The binder covers a mostly helical surface on a DUF309 domain-containing protein from Deinococcaceae. Two helical stretches and a short loop form the site, where a tryptophan and a phenylalanine lie among arginines, histidines and acidic side chains.

Target sequence: MPENFGEALRAGARLFGRGEWWEAHEAWEGPWQRASGEERHFLQALILLAAALHKRWHHGSLTHRNFEKAGRYLDRLPPEYAGVDLRRLRAEVWEALHDPALRPQITPHASAPPPGQGATGVD

Starting nanobody (VHH) sequence: EVQLVESGGGLVQPGGSLTLSCAASGFTISNYIMAWYRQAPGKKRELVAFITGDGSPTYMDSVKGRFTISRDNAKNSVYLQMNSLRAEDTAVYYCAAADVDSDLFSWGQGTLVTVSS

Folding the sequences together gives this model.
Amino acid sequence: MPENFGEALRAGARLFGRGEWWEAHEAWEGPWQRASGEERHFLQALILLAAALHKRWHHGSLTHRNFEKAGRYLDRLPPEYAGVDLRRLRAEVWEALHDPALRPQITPHASAPPPGQGATGVD
Amino acid sequence: EVQLVESGGGLVQPGGSLTLSCAASGFTISNYIMAWYRQAPGKKRELVAFITGDGSPTYMDSVKGRFTISRDNAKNSVYLQMNSLRAEDTAVYYCAAADVDSDLFSWGQGTLVTVSS
């Protein structure tokens, strides 16, 4: 497991939640390059969701191409991965592509660590 | 002419089921994200579910586990199977289509679902 996966996930998640989508994309790109398997699919999906929101609101693009591509990676993952509810995230990003005031949040469920930690917390 | 036509709405008791249909004409739905929205009286329109061109569905929390969205590209149609209906599901249901590659976003005229004891 990459030593800093949890730190990178949280750093990108904070940026993403503030609407700094290009910066979130950049925070995840390094870990993505080193990842394999489900971790790589997960990071690829996050990068594509951030790119979709960035392109939509900073470039005026109305296409849903990156959102659709992200879905292909999300479909290869369980509904929750690394403490992140992927189904809820996908719905929130869909809404945010159509409402500039919305800020989708990437937060783990209570007490869930990054996947490299292996531990689950109390509900 | 691009057109989406919903059907299958009606009156049903709580706990009942309905299937909504949305038939598209003037375009093929294969390259579209298809969605169902609903608007209850006095409320703003809200997303219910959407399904990507590849058939990947997503549901809002209020309907998850009770509703199923599906698409049939050969029939150029999208469906919403609604089970375990509740009074709060009463609304006009709208089909919507978002082109993956452009800014085209189209709406149907709606079909009324009334859930009443």

Residues are numbered sequentially along each chain, without an antibody scheme. All structures and all gains or losses in binding come from computation, and none has been checked by experiment.

In the starting model, binder Ile33, Tyr37, Leu47, Phe50 and Ala98 gather around target Trp94. CDR2 lies along target Glu68, Arg72 and Asp75, while CDR3 meets the target from Leu62 to Arg65 and at His98. Each design mutates the binder of the current lead, initially the starting nanobody, and is compared with it.

## Design 1: Thr58Ile

Binder Thr58, in CDR2, rests against target Arg90 and Ala91. With isoleucine here, predicted affinity is essentially unchanged, and the mutation is not kept. Ile58 retains both contacts and also reaches target Arg87, suggesting that the threonine hydroxyl is dispensable and that a slightly larger branched side chain fits.

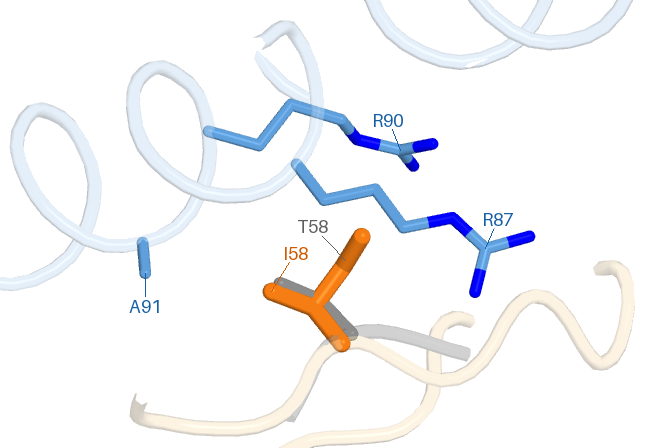
Thr58Ile beside target Arg87, Arg90 and Ala91, with the old side chain gray, the new one orange and target residues blue. Here and below, any dashes link polar atoms that lie close in one sampled model; the text counts only contacts that most of the models share.

## Design 2: Phe50Tyr

This mutation adds a hydroxyl to a CDR2 ring that sits against target Phe67, Arg90, Ala91 and Trp94. The design is predicted to bind far worse and is dropped. No reliable bound structure emerges, but a plausible explanation is that this largely nonpolar patch offers the hydroxyl neither room nor a hydrogen-bond partner.

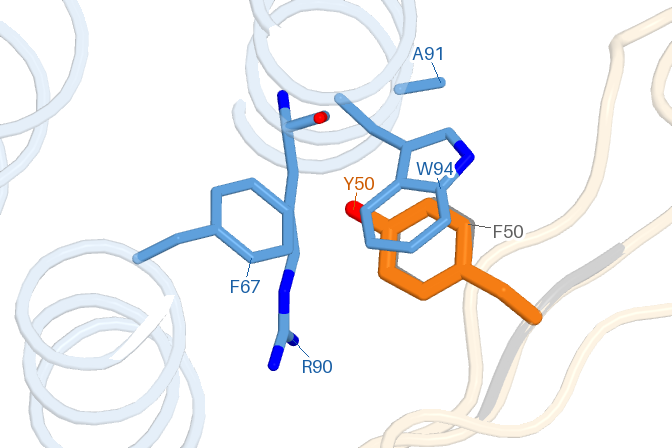
Phe50Tyr laid onto the earlier pose, with target Phe67, Arg90, Ala91 and Trp94.

## Design 3: Phe50Arg/Ser56Gly

Arginine replaces the same ring, while CDR2 Ser56, which hydrogen-bonds to target Asp75 and Arg90, loses its side chain. Predicted affinity decreases sharply, so the current lead stands. The binder's placement is uncertain. Trading aromatic packing for a positive charge near target Arg90 could be costly, as could losing the serine hydroxyl.

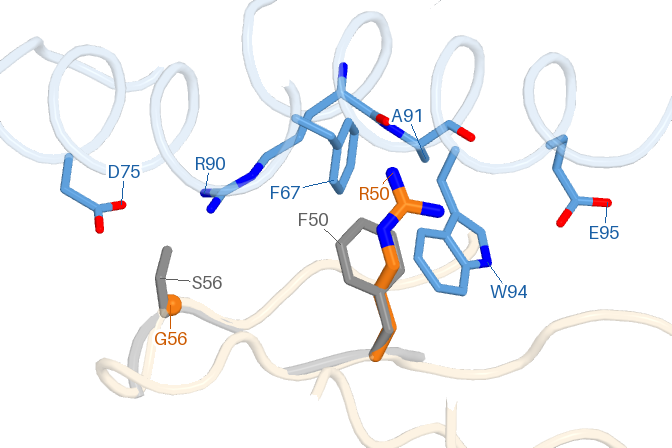
Phe50Arg/Ser56Gly overlaid on the earlier pose, with target Phe67, Asp75, Arg90 and Trp94.

## Design 4: Thr52Glu/Asp99Phe

CDR2 Thr52 lies against target Glu68, and CDR3 Asp99 only grazes target His64. The predicted effect of changing both is strongly negative, and neither is kept. The model settles on no dependable arrangement. Glu52 may repel target Glu68, or Phe99 may be too bulky for its loop; this pair cannot distinguish the two.

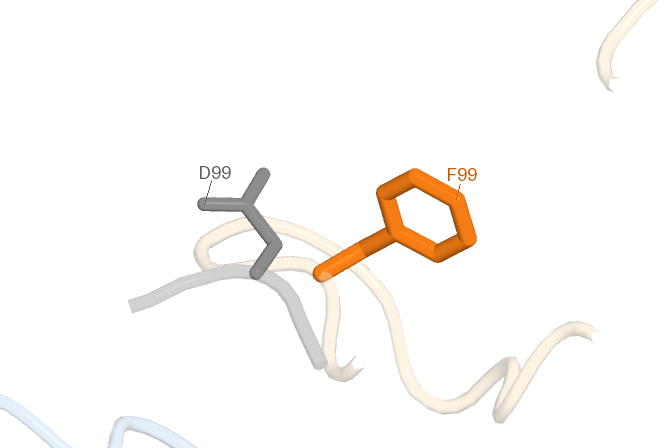
Asp99Phe laid onto the earlier pose, with no target residue near enough to draw.

## Design 5: Phe50Trp/Ser56Glu

Both CDR2 side chains grow: Phe50 beside target Phe67 and Trp94, and Ser56 at its hydrogen bonds with target Asp75 and Arg90. This variant is predicted to bind much worse and is set aside. Its contacts cannot be assigned, though the indole may overfill the aromatic patch and the glutamate may be repelled by target Asp75.

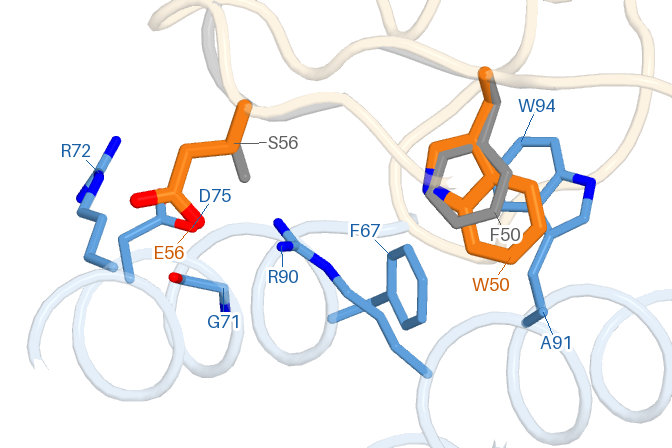
Phe50Trp/Ser56Glu placed on the earlier pose, with target Phe67, Arg72, Asp75, Arg90 and Trp94.

## Design 6: Ala98Tyr

The small CDR3 residue Ala98 touches target Trp94. Tyrosine here brings a large decrease in predicted affinity and is not retained. There is no trustworthy model of the complex, but the result suggests that a space suited to a methyl group cannot take a phenol ring.

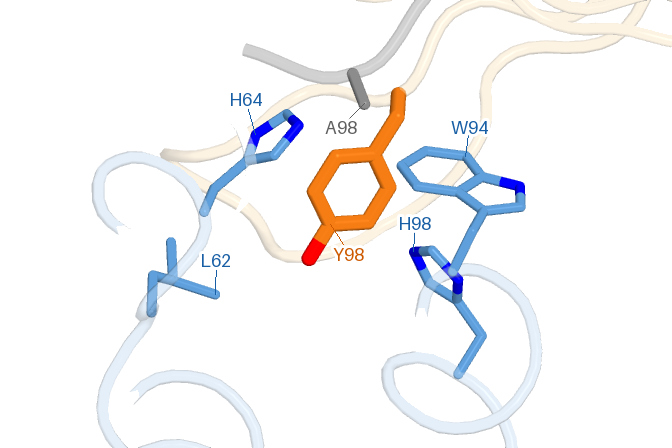
Ala98Tyr with target Leu62, His64, Trp94 and His98.

## Design 7: Asp99Ser

CDR3 Asp99, in marginal contact with target His64, becomes a small neutral serine. The design is predicted to bind far better and becomes the current lead. Ser99 forms a hydrogen bond with target His64 that involves the backbone. Removing the carboxylate may let CDR3 settle more closely against the target loop.

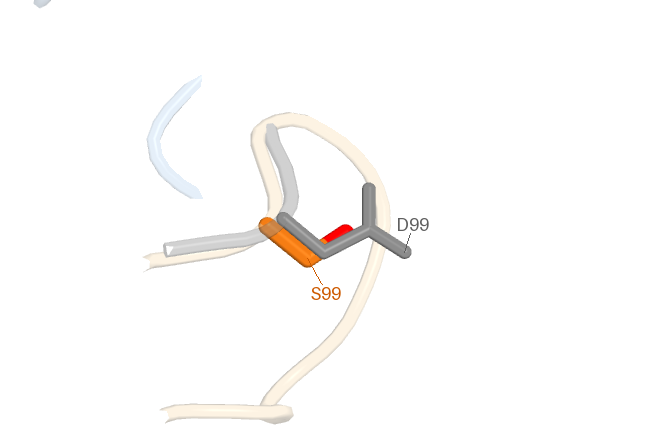
Asp99Ser in close-up, with no target residue close enough to be drawn.

## Design 8: Thr52Tyr/Ser99Gln

Larger side chains replace CDR2 Thr52, next to target Glu68, and CDR3 Ser99, bonded to target His64. Predicted affinity decreases steeply, leaving Design 7 as the current lead. The binding geometry is unresolved. Crowding at either position is plausible, but neither mutation is tested alone.

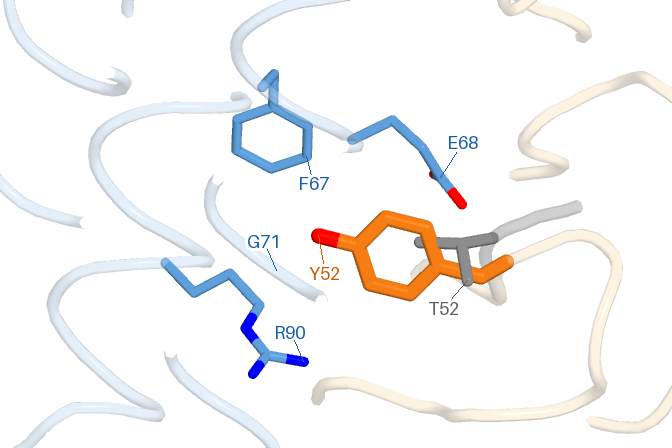
Thr52Tyr with target Phe67, Glu68, Gly71 and Arg90.

## Design 9: Phe105Asp

In the current lead, CDR3 Phe105 leans on target Trp94 and His98. Substituting aspartate has a strongly negative predicted effect, so phenylalanine stays. No convincing complex is obtained. A short carboxylate probably cannot replace the packing of a ring, and stripping water from it beside aromatic side chains would be costly.

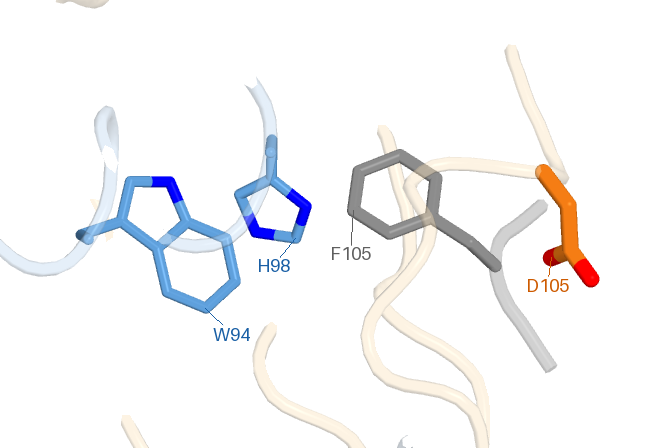
Phe105Asp with target Trp94 and His98.

## Design 10: Gly53Val/Asp54Trp

In CDR2, Gly53 makes a backbone hydrogen bond to target Glu68. Asp54 forms a salt bridge with target Arg72 but also sits near the negative charge of that same Glu68. Predicted affinity increases with the two mutations, and both pass into the current lead.

Val53 packs against target Glu68, while Trp54 spreads across target Glu68, Gly71, Arg72 and Asp75 and hydrogen-bonds to the last. Binder Ile33 and Val100 gain contact with target Glu68 as binder Thr52 loses it. Broader packing and relief of charge repulsion may outweigh the lost salt bridge, although each mutation's share is unknown.

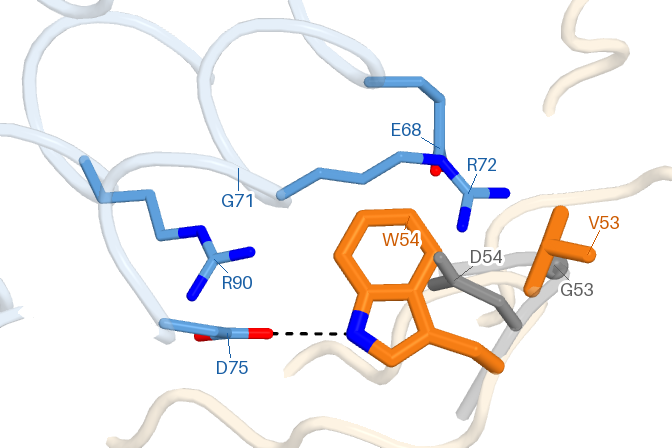
Gly53Val/Asp54Trp with target Glu68, Gly71, Arg72, Asp75 and Arg90.

## Design 11: Thr58Tyr

Binder Thr58 now only brushes target Arg87, Arg90 and Ala91. The tyrosine variant is predicted to bind far worse and is discarded. It cannot be placed reliably on the target. Since isoleucine is tolerated in Design 1, the likely problem is the length and rigidity of the aromatic side chain: light contact need not mean ample room.

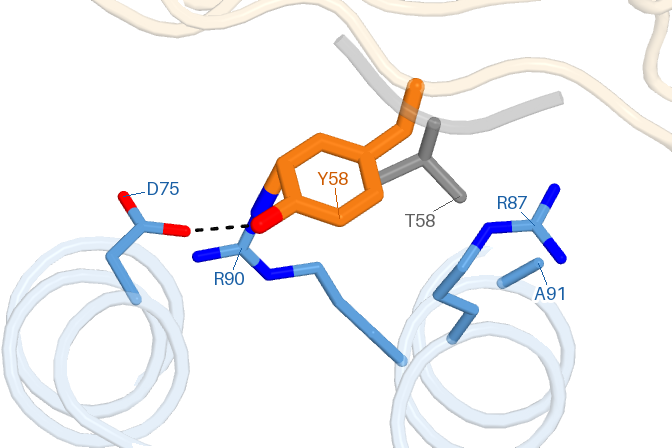
Thr58Tyr with target Asp75, Arg87, Arg90 and Ala91.

## Design 12: Asp103Met/Phe105His

Both positions are in CDR3, where Asp103 contacts target Leu62 and Phe105 contacts target Trp94 and His98. The predicted effect is large and negative, and Design 10 remains the current lead.

Met103 makes a backbone-to-backbone hydrogen bond with target Leu62 and packs against target Leu62, His64, Leu97 and His98. Binder Ser102 gains a backbone hydrogen bond to target His64. However, His105 holds no stable contact, and CDR1 Ile33 loses target Phe67. The new contacts apparently fail to compensate for lost packing on the target's aromatic residues, which fits Design 9 without clearing Met103 of a role.

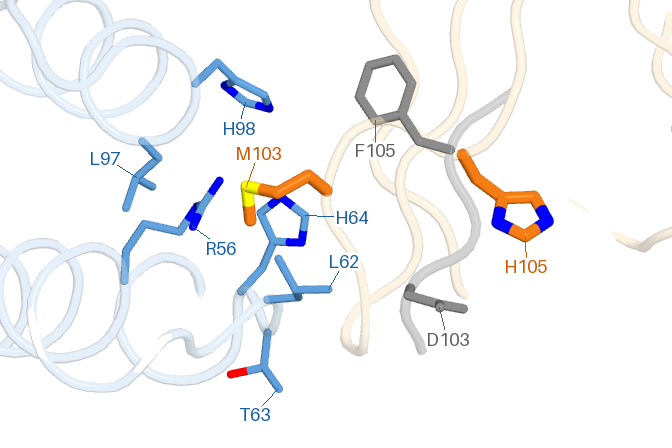
Asp103Met/Phe105His with the old binder laid onto the new pose, near target Leu62, His64, Leu97 and His98.

## Design 13: Trp54Glu/Ser102Thr

CDR2 Trp54 covers target Glu68, Gly71, Arg72 and Asp75, whereas CDR3 Ser102 scarcely reaches target Leu62 and Thr63. The double mutant is predicted to bind better and takes over as the current lead.

Glu54 packs against target Arg72, forms a salt bridge with it and makes a backbone hydrogen bond to target Glu68, whose like charge is close by. Binder Ile33 loses its contact with that glutamate, and Thr102 remains peripheral. Glutamate may combine the charge pairing of aspartate with some of the packing of a longer side chain, but a contribution from Thr102 cannot be excluded.

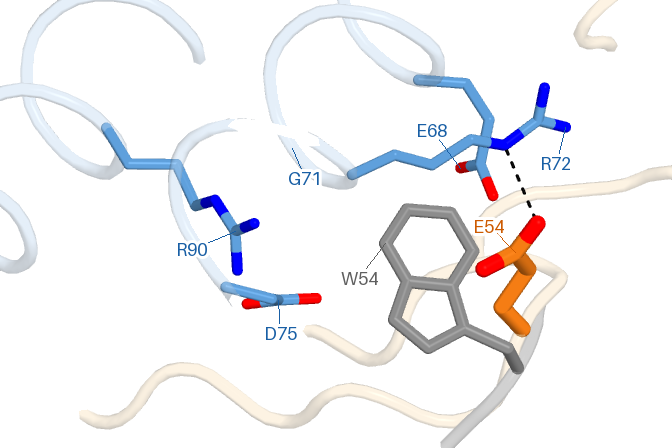
Trp54Glu with target Glu68, Gly71, Arg72, Asp75 and Arg90.

## Design 14: Glu54Gly/Thr102Ser

Binder Glu54, paired with target Arg72, becomes glycine, and Thr102, at the fringe of target Leu62 and Thr63, reverts to serine. Predicted affinity decreases, so neither change is kept. Gly54 preserves the backbone hydrogen bond to target Glu68 but loses the packing and salt bridge with target Arg72. As the contacts at binder position 102 are unchanged, this loss is the likelier cause.

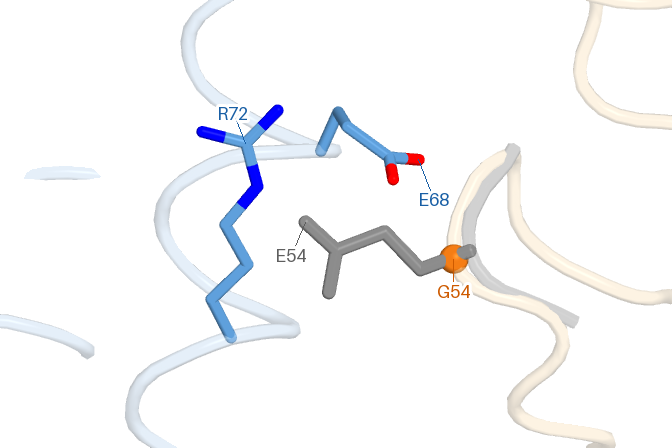
Glu54Gly with target Glu68 and Arg72.

## Design 15: Ala98Tyr/Asp103Trp

Aromatic residues enter CDR3 at Ala98, now touching target His64 and Trp94, and at Asp103, touching target Leu62. The design is predicted to bind much worse and is dropped, with no credible bound structure to inspect. Ala98Tyr is damaging alone in Design 6 and could account for the result, leaving the effect of Trp103 open.

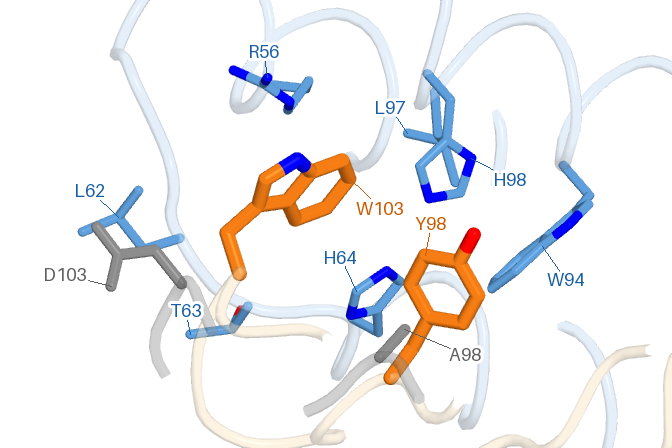
Ala98Tyr/Asp103Trp with target Leu62, His64, Trp94, Leu97 and His98.

## Design 16: Thr58Tyr/Phe105Glu

CDR2 Thr58 skims target Arg87, Arg90 and Ala91, and CDR3 Phe105 rests on target His98. Mutating both greatly decreases predicted affinity, and the current lead holds. The new contacts are uncertain, but both changes are suspect: one repeats Design 11, and the other exchanges a ring for an acid as in Design 9.

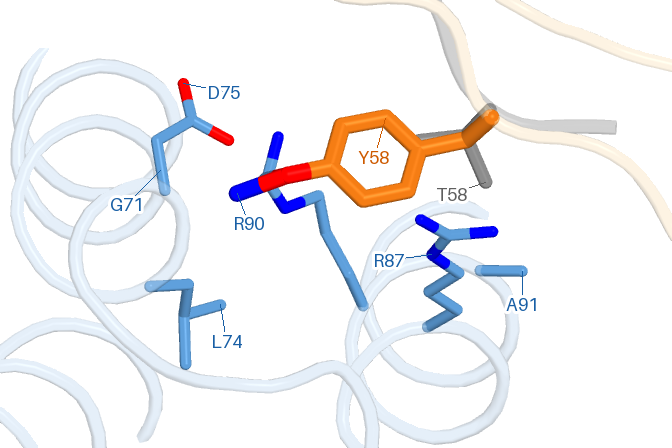
Thr58Tyr with target Leu74, Asp75, Arg87, Arg90 and Ala91.

## Design 17: Thr58Tyr/Ser99Asp

Tyrosine again replaces the lightly engaged Thr58, while CDR3 Ser99, now paired backbone to backbone with target His64, reverts to aspartate. The predicted effect is strongly negative, and the variant is not kept. It yields no well-defined complex. Designs 7 and 11 suggest that either mutation could be enough to cause the decline.

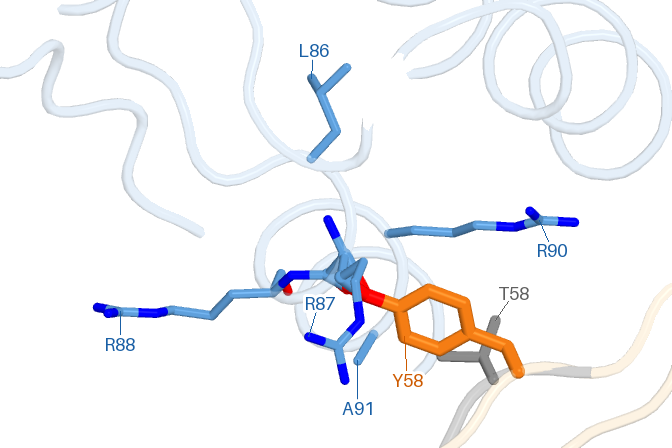
Thr58Tyr with target Leu86, Arg87, Arg88, Arg90 and Ala91.

## The resulting interface

Design 13 ranks highest in the series. It carries Gly53Val/Asp54Glu/Asp99Ser/Ser102Thr, is predicted to bind far better than the starting nanobody, and has a confidently modelled interface.

Final sequence: EVQLVESGGGLVQPGGSLTLSCAASGFTISNYIMAWYRQAPGKKRELVAFITVEGSPTYMDSVKGRFTISRDNAKNSVYLQMNSLRAEDTAVYYCAAASVDTDLFSWGQGTLVTVSS

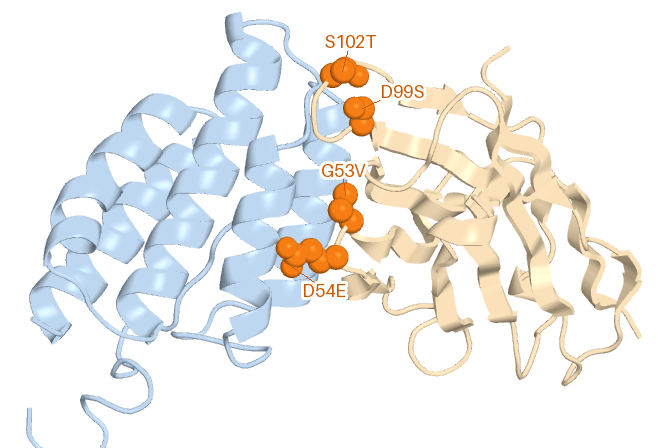
The whole final complex, with the target pale blue, the binder pale orange and side chains that differ from the start as orange spheres.

The predictions favor a close-fitting, largely nonpolar surface against the target's aromatic residues. Binder Ile33 and Phe50 cover target Phe67 and Trp94, binder Leu47 and a small Ala98 add packing on the tryptophan, and binder Tyr37 hydrogen-bonds to it. Phenylalanine is preferred over every alternative tried at binder position 50, and also at position 105, against target His98.

Around this core, they favor backbone hydrogen bonds and matched charges. A small neutral Ser99 joins Val100 in pairing CDR3 with the target backbone at His64 and Arg65. In CDR2, Val53 packs against target Glu68 and Ser56 hydrogen-bonds to target Asp75 and Arg90. Binder Glu54, Asp61 and Asp101 form salt bridges with target Arg72, Arg88 and Arg65, respectively, though only the first of these positions is varied here.

The predictions most clearly disfavor tyrosine at binder positions 50, 58 and 98, and aspartate at 99 and 105. Larger side chains at 52 or 99, glycine at 54 and replacements for Ser56 also warrant caution, but that evidence comes only from paired mutations.